User: A phenylalanine near the target's C-terminus lies against two helices of my minibinder. The target is a nuclear transport factor 2 family protein from Alphaproteobacteria.

Target sequence: MTAKTPAGRLVTAFGDVAAMSALYAPDIEWSLPASLPFPRPMKGYDAVVAFNVAVWTENYYPDCSVTILDELGDEVASAVRFIYRARFKATGALYENEYTLFARGSAAGIAQVFEAMDSVAIIDQMGGGKVGDTFQKFLAAARPS

Starting binder: PDLQAVQDAFAELSRDVREDESLTDDQKKAFLKMLITAMQFVFGAEGYDPEDIKRRFEAIAAQ

Structure prediction before any mutation:
């Protein structure tokens, strides 16, 4: 299936940082959920590409897969709901989660990305309980004030 | 964020992860490595050397 929107084209390119970065405006901003320890937003082409490299060339094998469940919008504002599957490079461990991604387009490319995912699925893969508690403490310490 | 406070919280988390019998060794490694990568990004944006950050957090995870 050929993606119809900037959001769809972006998630279809996941794993290929060159293809992803070709879609970006120079002033692109990328936000993750507040519960994760990343700047909100990560600002500018260089910062966003560095984030993509950290994810898809350092942490995961680039042969991830994306299954689009819904795609809405147009070239100016678009959103996708998708399942992301990948293998972690350090151990070969499989990761699967449901994501939503919003993109705002501009004449120069994608200008804003808002990415969300199921945080409980992350914690469930870690077993919950005491780990869940100390994970939340760690996230609180790592978030910008 | 305060680097020492984050390191202290990571130490508590790393210990609980190591002791969690419901997690495989692969799950433990993957989770901690992902967090270390995130810390390189967070503190790199604040001017720290990302390799120094990686080394610091890896040492905590290895104890």
């Amino acid at each position: 299936m050929t993606a119809k929107t900037p959001a769809g084209r972006l998630v279809t390119a996941f794993g290929d940082v060159a293809a992803m970065s070709a879609l970006y405006a120079p002033d692109i901003e990328w936000s993750l959920p507040a519960s994760l320890p990343f700047p909100r937003p990560m600002k500018g082409y260089d910062a966003v590409v560095a984030f993509n490299v950290a994810v898809w060339t350092e942490n995961y094998y680039p042969d991830c897969s994306v299954t689009i469940l819904d795609e809405l919008g147009d070239e100016v504002a678009s959103a996708v709901r998708f399942i992301y599957r990948a293998r972690f490079k350090a151990t070969g461990a499989l990761y699967e989660n449901e994501y939503t991604l919003f993109a705002r387009g501009s004449a120069a490319g994608i200008a804003q990305v808002f990415e969300a995912m199921d945080s409980v699925a992350i914690i469930d893969q870690m077993g919950g309980g005491k780990v869940g508690d100390t994970f939340q403490k760690f996230l609180a310490a790592a978030r910008p004030s | 964020p305060d680097l020492q406070a984050v390191q202290d919280a990571f130490a508590e988390l790393s210990r609980d992860v190591r002791e969690d019998e419901s997690l495989t060794d692969d799950q433990k490694k993957a989770f901690l490595k992902m967090l270390i990568t995130a810390m390189q990004f967070v503190f790199g944006a604040e001017g720290y050397d990302p390799e120094d950050i990686k080394r610091r957090f890896e040492a905590i995870a290895a104890q």

How do they meet?

Reply: That residue is target Phe138, touched by binder Val6, Ala9, Phe10 and Leu13 on helix 1, and Leu35 and Met39 on helix 2. Helix 2 also reaches target loops around Phe38 and Thr91. All structures and outcomes here are computed predictions, and none is a laboratory measurement.

User: What do D26E and Y48E do?

Reply: This mutant is predicted to bind much more tightly and becomes the parent, the design that further mutations build on. Binder Asp26, on helix 2, grazes target Thr91, whereas Glu26 has no stable partner, nor does either residue at loop position 48. Binder Met34 gains target Met126, but the contacts hardly explain so large an effect.

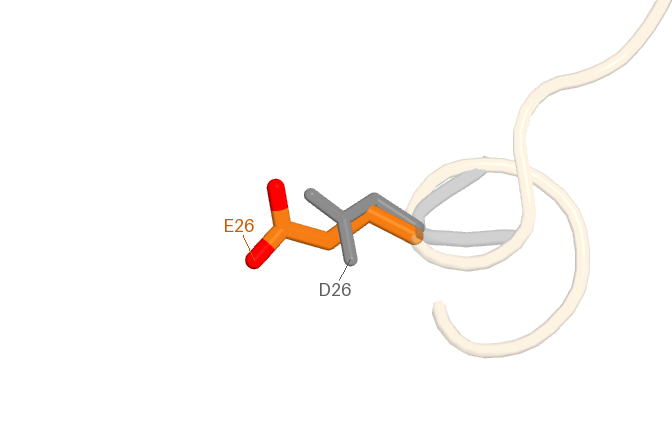
D26E, with the old side chain gray and the new orange; target residues, blue in close-ups, are too distant to appear. These views use one predicted model apiece and draw its polar contacts as dashes; the text counts only contacts that most of the models share.

User: What about M34V with F41M?

Reply: It ranks far worse. On helix 2, Val34 keeps target Asn59 but loses Met126, while Met41 retains the ring's partners and adds target Pro39 and Met42. Binder Thr37 also loses its hydrogen bond to target Glu58. Either mutation could be responsible.

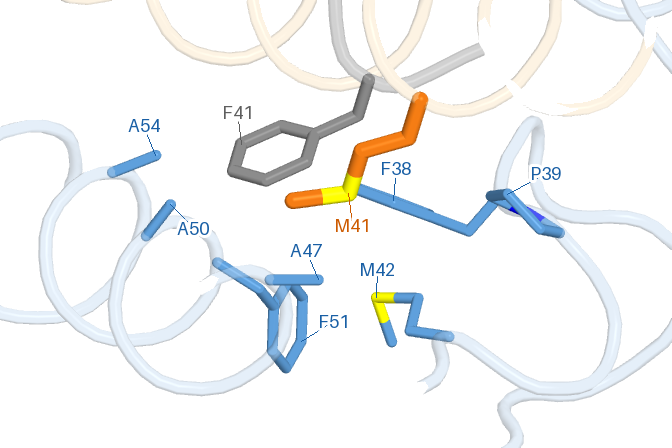
F41M beside target Phe38, Pro39, Met42 and Phe51.

User: And V17F with Q27L?

Reply: The predicted effect is strongly negative, with no reliable placement of the binder. In the parent, Val17 on helix 1 touches target Val131, and Gln27 on helix 2 meets target Ala90 and Thr91. Added bulk or lost polarity might be the cause.

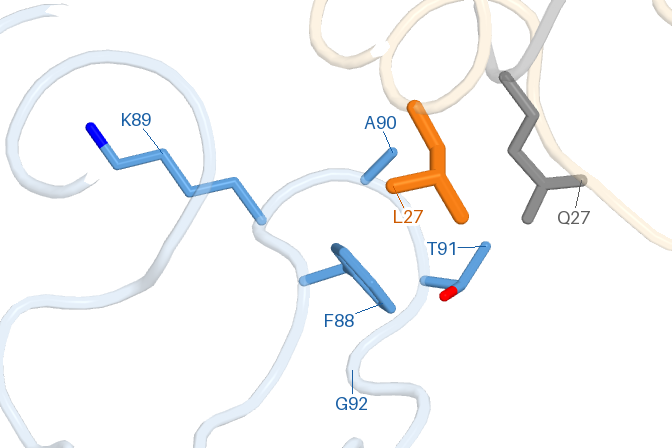
Q27L near target Ala90 and Thr91.

User: How do D8E and L35T fare?

Reply: The modelled interface improves greatly, and both mutations join the parent. Position 8, on helix 1, has no lasting target contact either way. Threonine at 35, smaller and more polar than leucine, still touches target Phe138. Binder Asp16 gains target Thr134, and binder Leu23 and Phe31 gain target Thr91, suggesting the helices settle differently, though neither mutation can be credited alone.

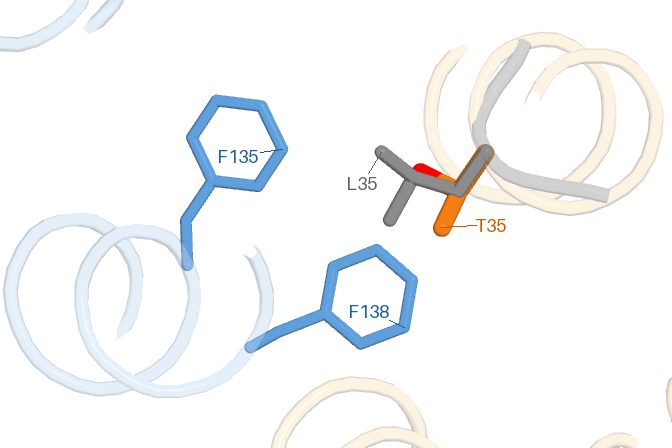
L35T with target Phe135 and Phe138.

User: What happens with A9Q and F31G?

Reply: This is a far poorer predicted binder, and its docking is uncertain. The parent's Ala9 touches target Phe138, while its Phe31, on helix 2, spans target Ala90, Thr91, Met126, Val131 and Phe135. Glycine probably empties that space and loosens the helix; glutamine may also fit badly.

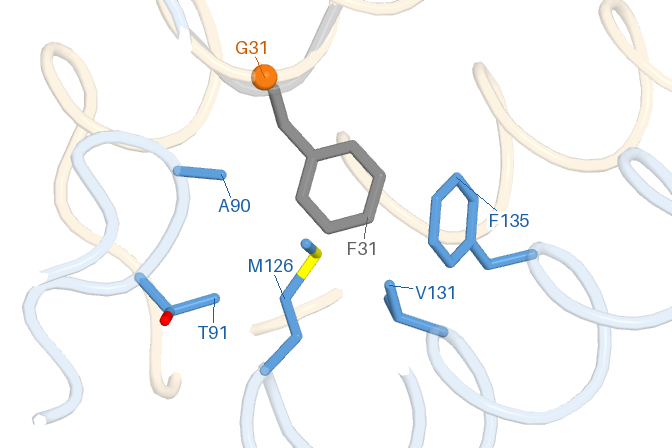
F31G among target Thr91, Met126 and Phe135.

User: And L23K with F41N?

Reply: The mutant is predicted to bind more weakly. Binder loop residue Leu23 rests on target Thr91, but lysine only brushes Ala90 and Val131. Binder Phe41 covers target Ala50, Phe51 and Ala54, whereas asparagine just grazes Pro39. Both polar replacements seem to sacrifice hydrophobic packing.

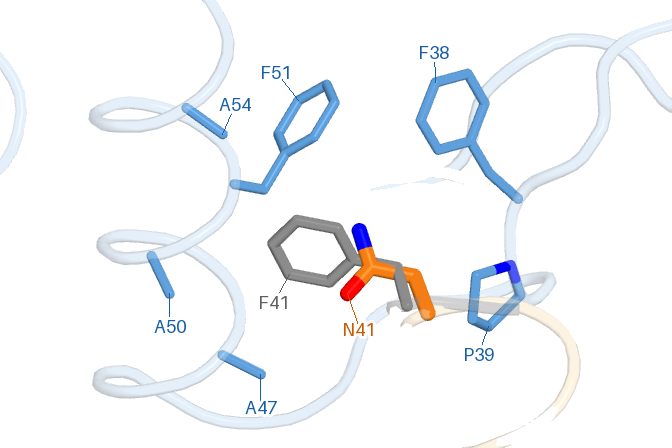
F41N near target Pro39, Ala50, Phe51 and Ala54.

User: What about A9V and L23F?

Reply: The modelled interface deteriorates sharply. Val9 keeps target Phe138 and adds Lys137, while Phe23 trades target Thr91 for Val131. Binder Asp16 loses target Val131 and Thr134, and binder Phe31 loses Thr91, so the larger side chains may displace their neighbours.

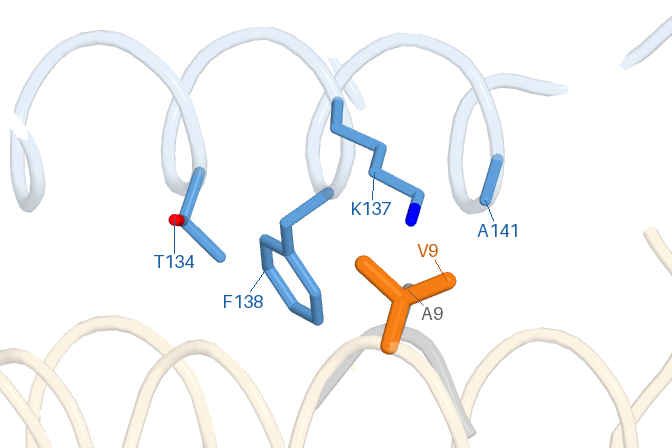
A9V beside target Lys137 and Phe138.

User: How does A30L with M39F compare?

Reply: It ranks much worse, with no dependable bound arrangement. On the parent's helix 2, Ala30 touches target Lys89, and Met39 fits among target Pro37, Phe138 and Ala142. Bulkier residues may crowd either spot.

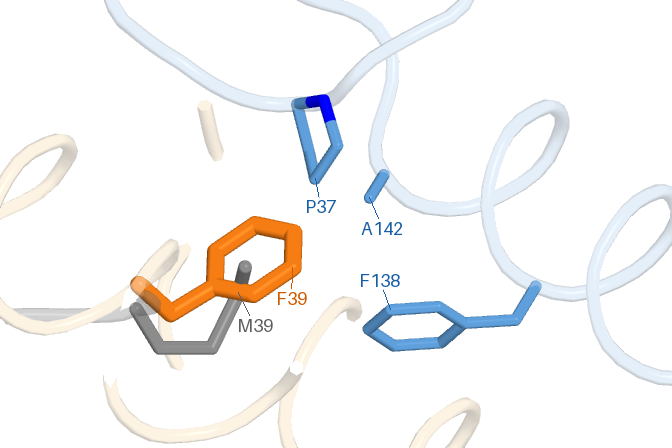
M39F with target Pro37, Phe138 and Ala142.

User: Suppose Q27L comes with T37Y?

Reply: Predicted binding is far weaker, and the binder's position is unresolved. The parent's Gln27 hydrogen-bonds to the backbone of target Thr91, and its Thr37, on helix 2, to target Glu58. Leucine's side chain cannot make that first bond, and tyrosine is probably too long for the second.

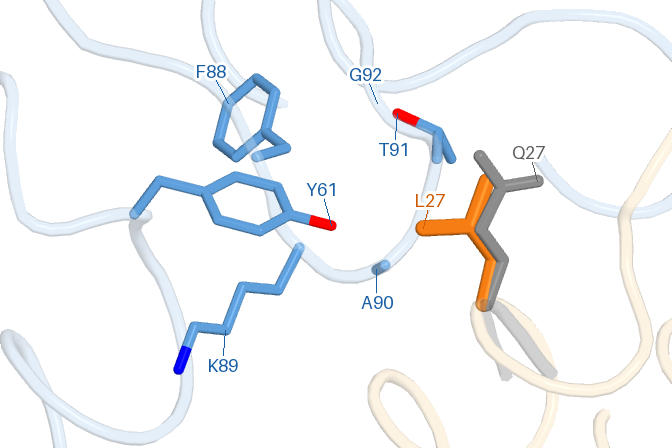
Q27L near target Tyr61, Ala90 and Thr91.

User: What do V6F and K33T do?

Reply: Their predicted effect is large and negative, leaving no trustworthy complex. Binder Val6 nestles against target Phe138, Ala141 and Ala142, where a ring may not fit. Threonine at 33, on helix 2, removes a positive charge beside target Glu58.

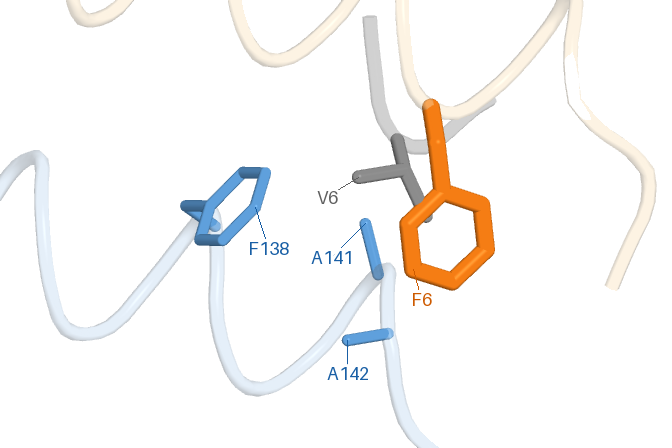
V6F against target Phe138, Ala141 and Ala142.

User: And D20S with A62K?

Reply: This mutant ranks far below the parent. Binder loop residue Asp20 leans on target Val131, which serine scarcely reaches, and position 62 on helix 3 has no steady partner before or after. Binder Asp16 loses target Thr134, and binder Leu23 and Phe31 lose target Thr91, perhaps because the loop shifts.

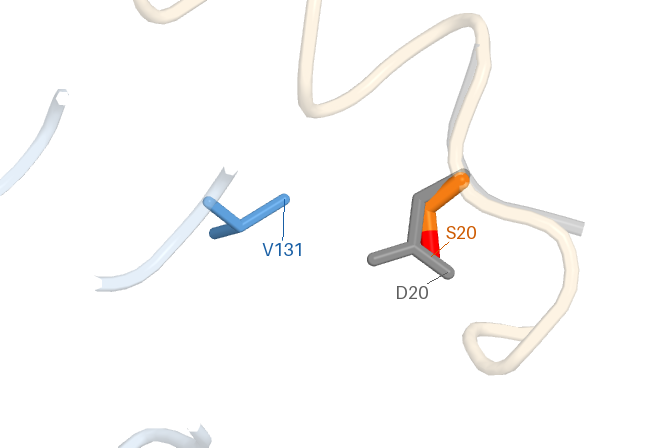
D20S beside target Val131.

User: What about Q27D and A38L?

Reply: They make a much poorer predicted binder. Asp27 hydrogen-bonds to target Tyr61, abandoning Ala90 and Thr91. Leu38, on helix 2, touches target Phe38 as alanine does. Binder Phe31 loses target Thr91 and Met126, suggesting a poorer seat for the helix.

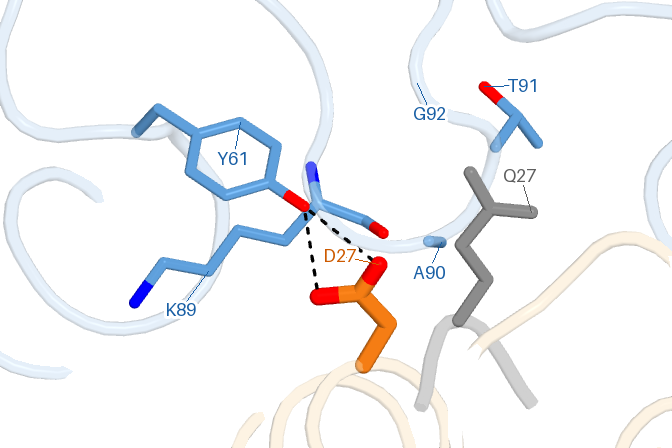
Q27D with target Tyr61, Ala90 and Thr91.

User: How about F31L with A38M?

Reply: The modelled interface deteriorates. Leu31 keeps target Ala90 and Met126 but loses Thr91, Val131 and Phe135. Met38 adds target Pro37 and Leu139, which may either fail to offset the missing ring or strain the fit.

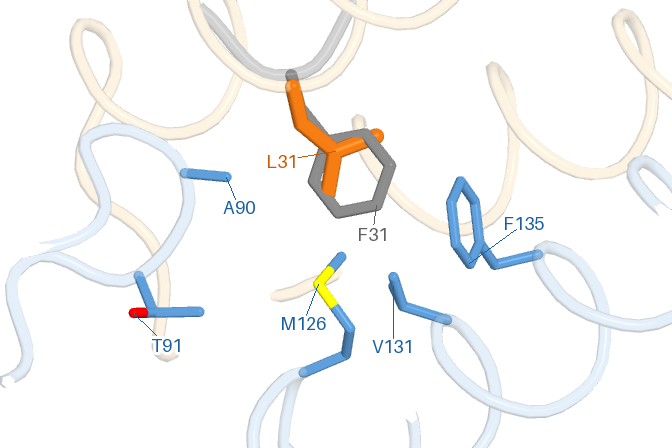
F31L among target Ala90, Met126, Val131 and Phe135.

User: And F31Y with F41V?

Reply: Predicted binding is about unchanged, so the parent stays. Tyr31 keeps the ring's target partners except Thr91. Val41 holds target Ala50 and Phe51, exchanging Ala54 for Phe38. Binder Thr37 loses its hydrogen bond to target Glu58, possibly offset by new packing from binder Met34 and Thr37.

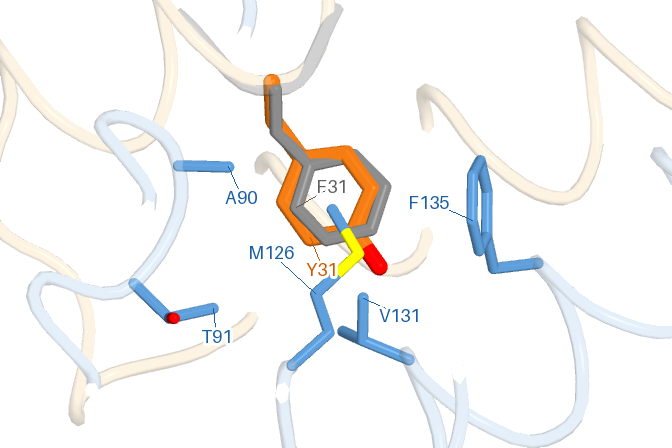
F31Y among target Ala90, Met126, Val131 and Phe135.

User: What comes of E12L and L13G?

Reply: The mutant is predicted to bind far more weakly and cannot be placed with confidence. Helix 1 gives up Glu12's salt bridge to target Lys137 and the leucine lying against target Thr134, Phe135 and Phe138. Either loss could matter.

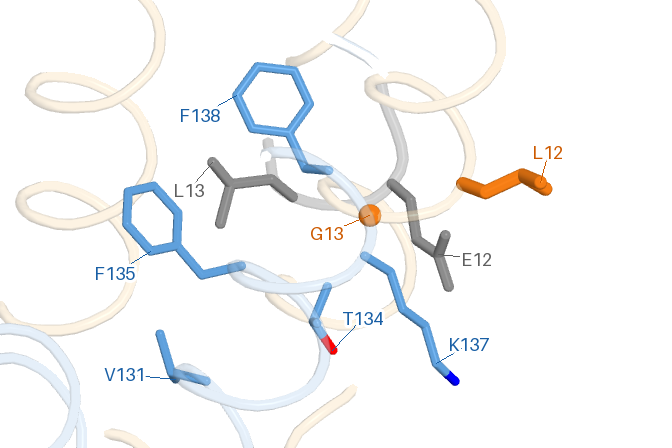
E12L and L13G near target Phe135, Lys137 and Phe138.

User: What if Q27L accompanies K33F?

Reply: It ranks far worse, with uncertain geometry. The binder loses the amide that bonds to target Thr91 and the charge beside target Glu58. Every Q27L mutant fares badly, which suggests glutamine matters, although none isolates it.

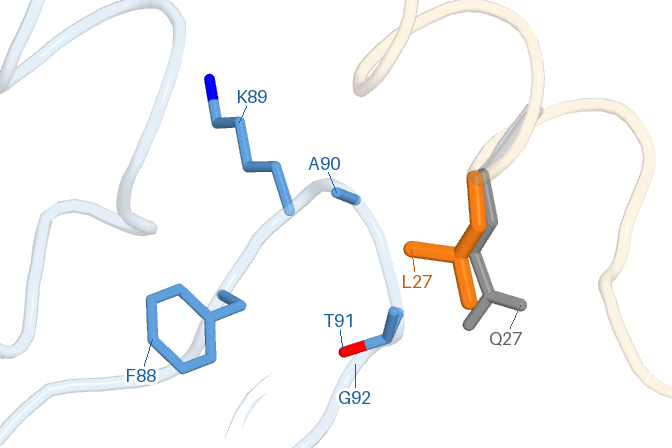
Q27L beside target Lys89, Ala90 and Thr91.

User: And M34E with M39L?

Reply: The predicted effect is heavily negative, and no convincing docking emerges. Glu34 puts a charge where binder methionine meets target Asn59 and Met126. Branched Leu39 may lack methionine's reach between target Pro37 and Phe138.

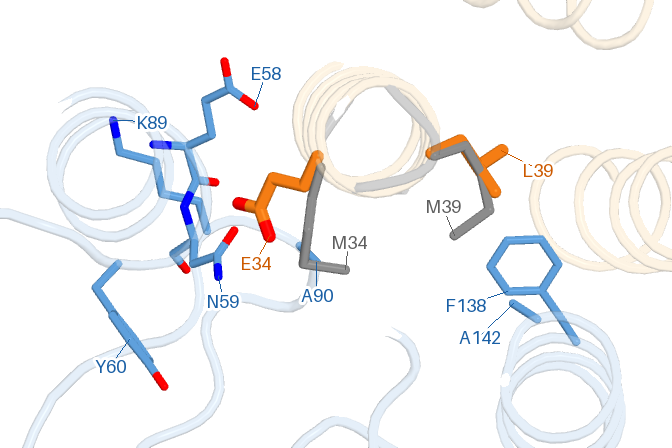
M34E and M39L with target Asn59, Phe138 and Ala142.

User: How do V6N and L13F fare?

Reply: They rank much worse, leaving the new contacts unclear. Asn6 brings a polar group to the nonpolar patch around target Phe138, and Phe13 may crowd target Phe135 and Phe138.

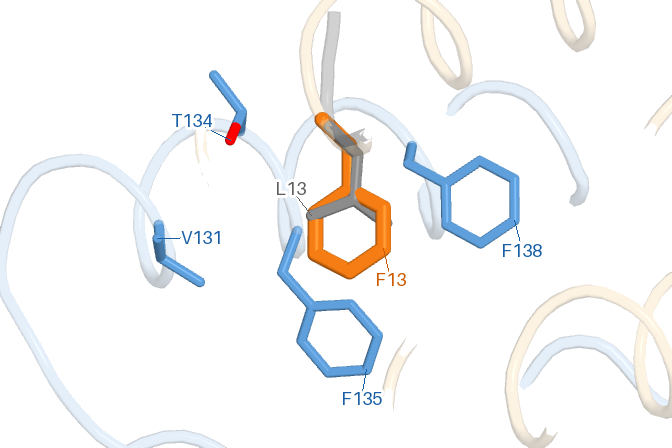
L13F beside target Thr134, Phe135 and Phe138.

User: Which design is best overall, and what does this target want?

Reply: The best carries D8E, D26E, L35T and Y48E. It has a confidently modelled interface and is predicted to bind far more tightly than the start.

Its sequence: PDLQAVQEAFAELSRDVREDESLTDEQKKAFLKMTITAMQFVFGAEGEDPEDIKRRFEAIAAQ

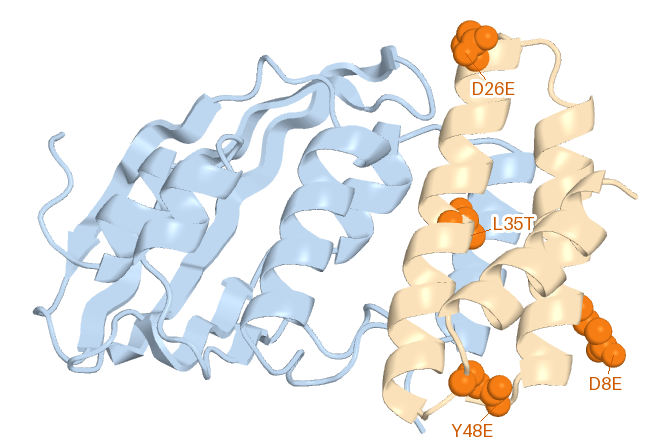
The final complex, target pale blue and binder pale orange, with side chains that differ from the start as orange spheres.

Because the mutations come in pairs, preferences at single positions are inferences. The predictions favor nonpolar side chains of moderate or small size around target Phe138: binder Val6, Ala9, Leu13 and Met39, with threonine accommodated at 35. They also favor an aromatic ring at binder position 31, methionine at 34 reaching target Met126, and a hydrophobic residue at 41 against target Phe51.

Around that core, they favor binder Leu23 and Gln27 at target Thr91, binder Asp20 at target Val131, and binder Glu12 and Lys33 opposite target Lys137 and Glu58. They disfavor glycine or polar replacements at binder positions 6, 13, 31, 34 and 41, and extra bulk where small residues already fit.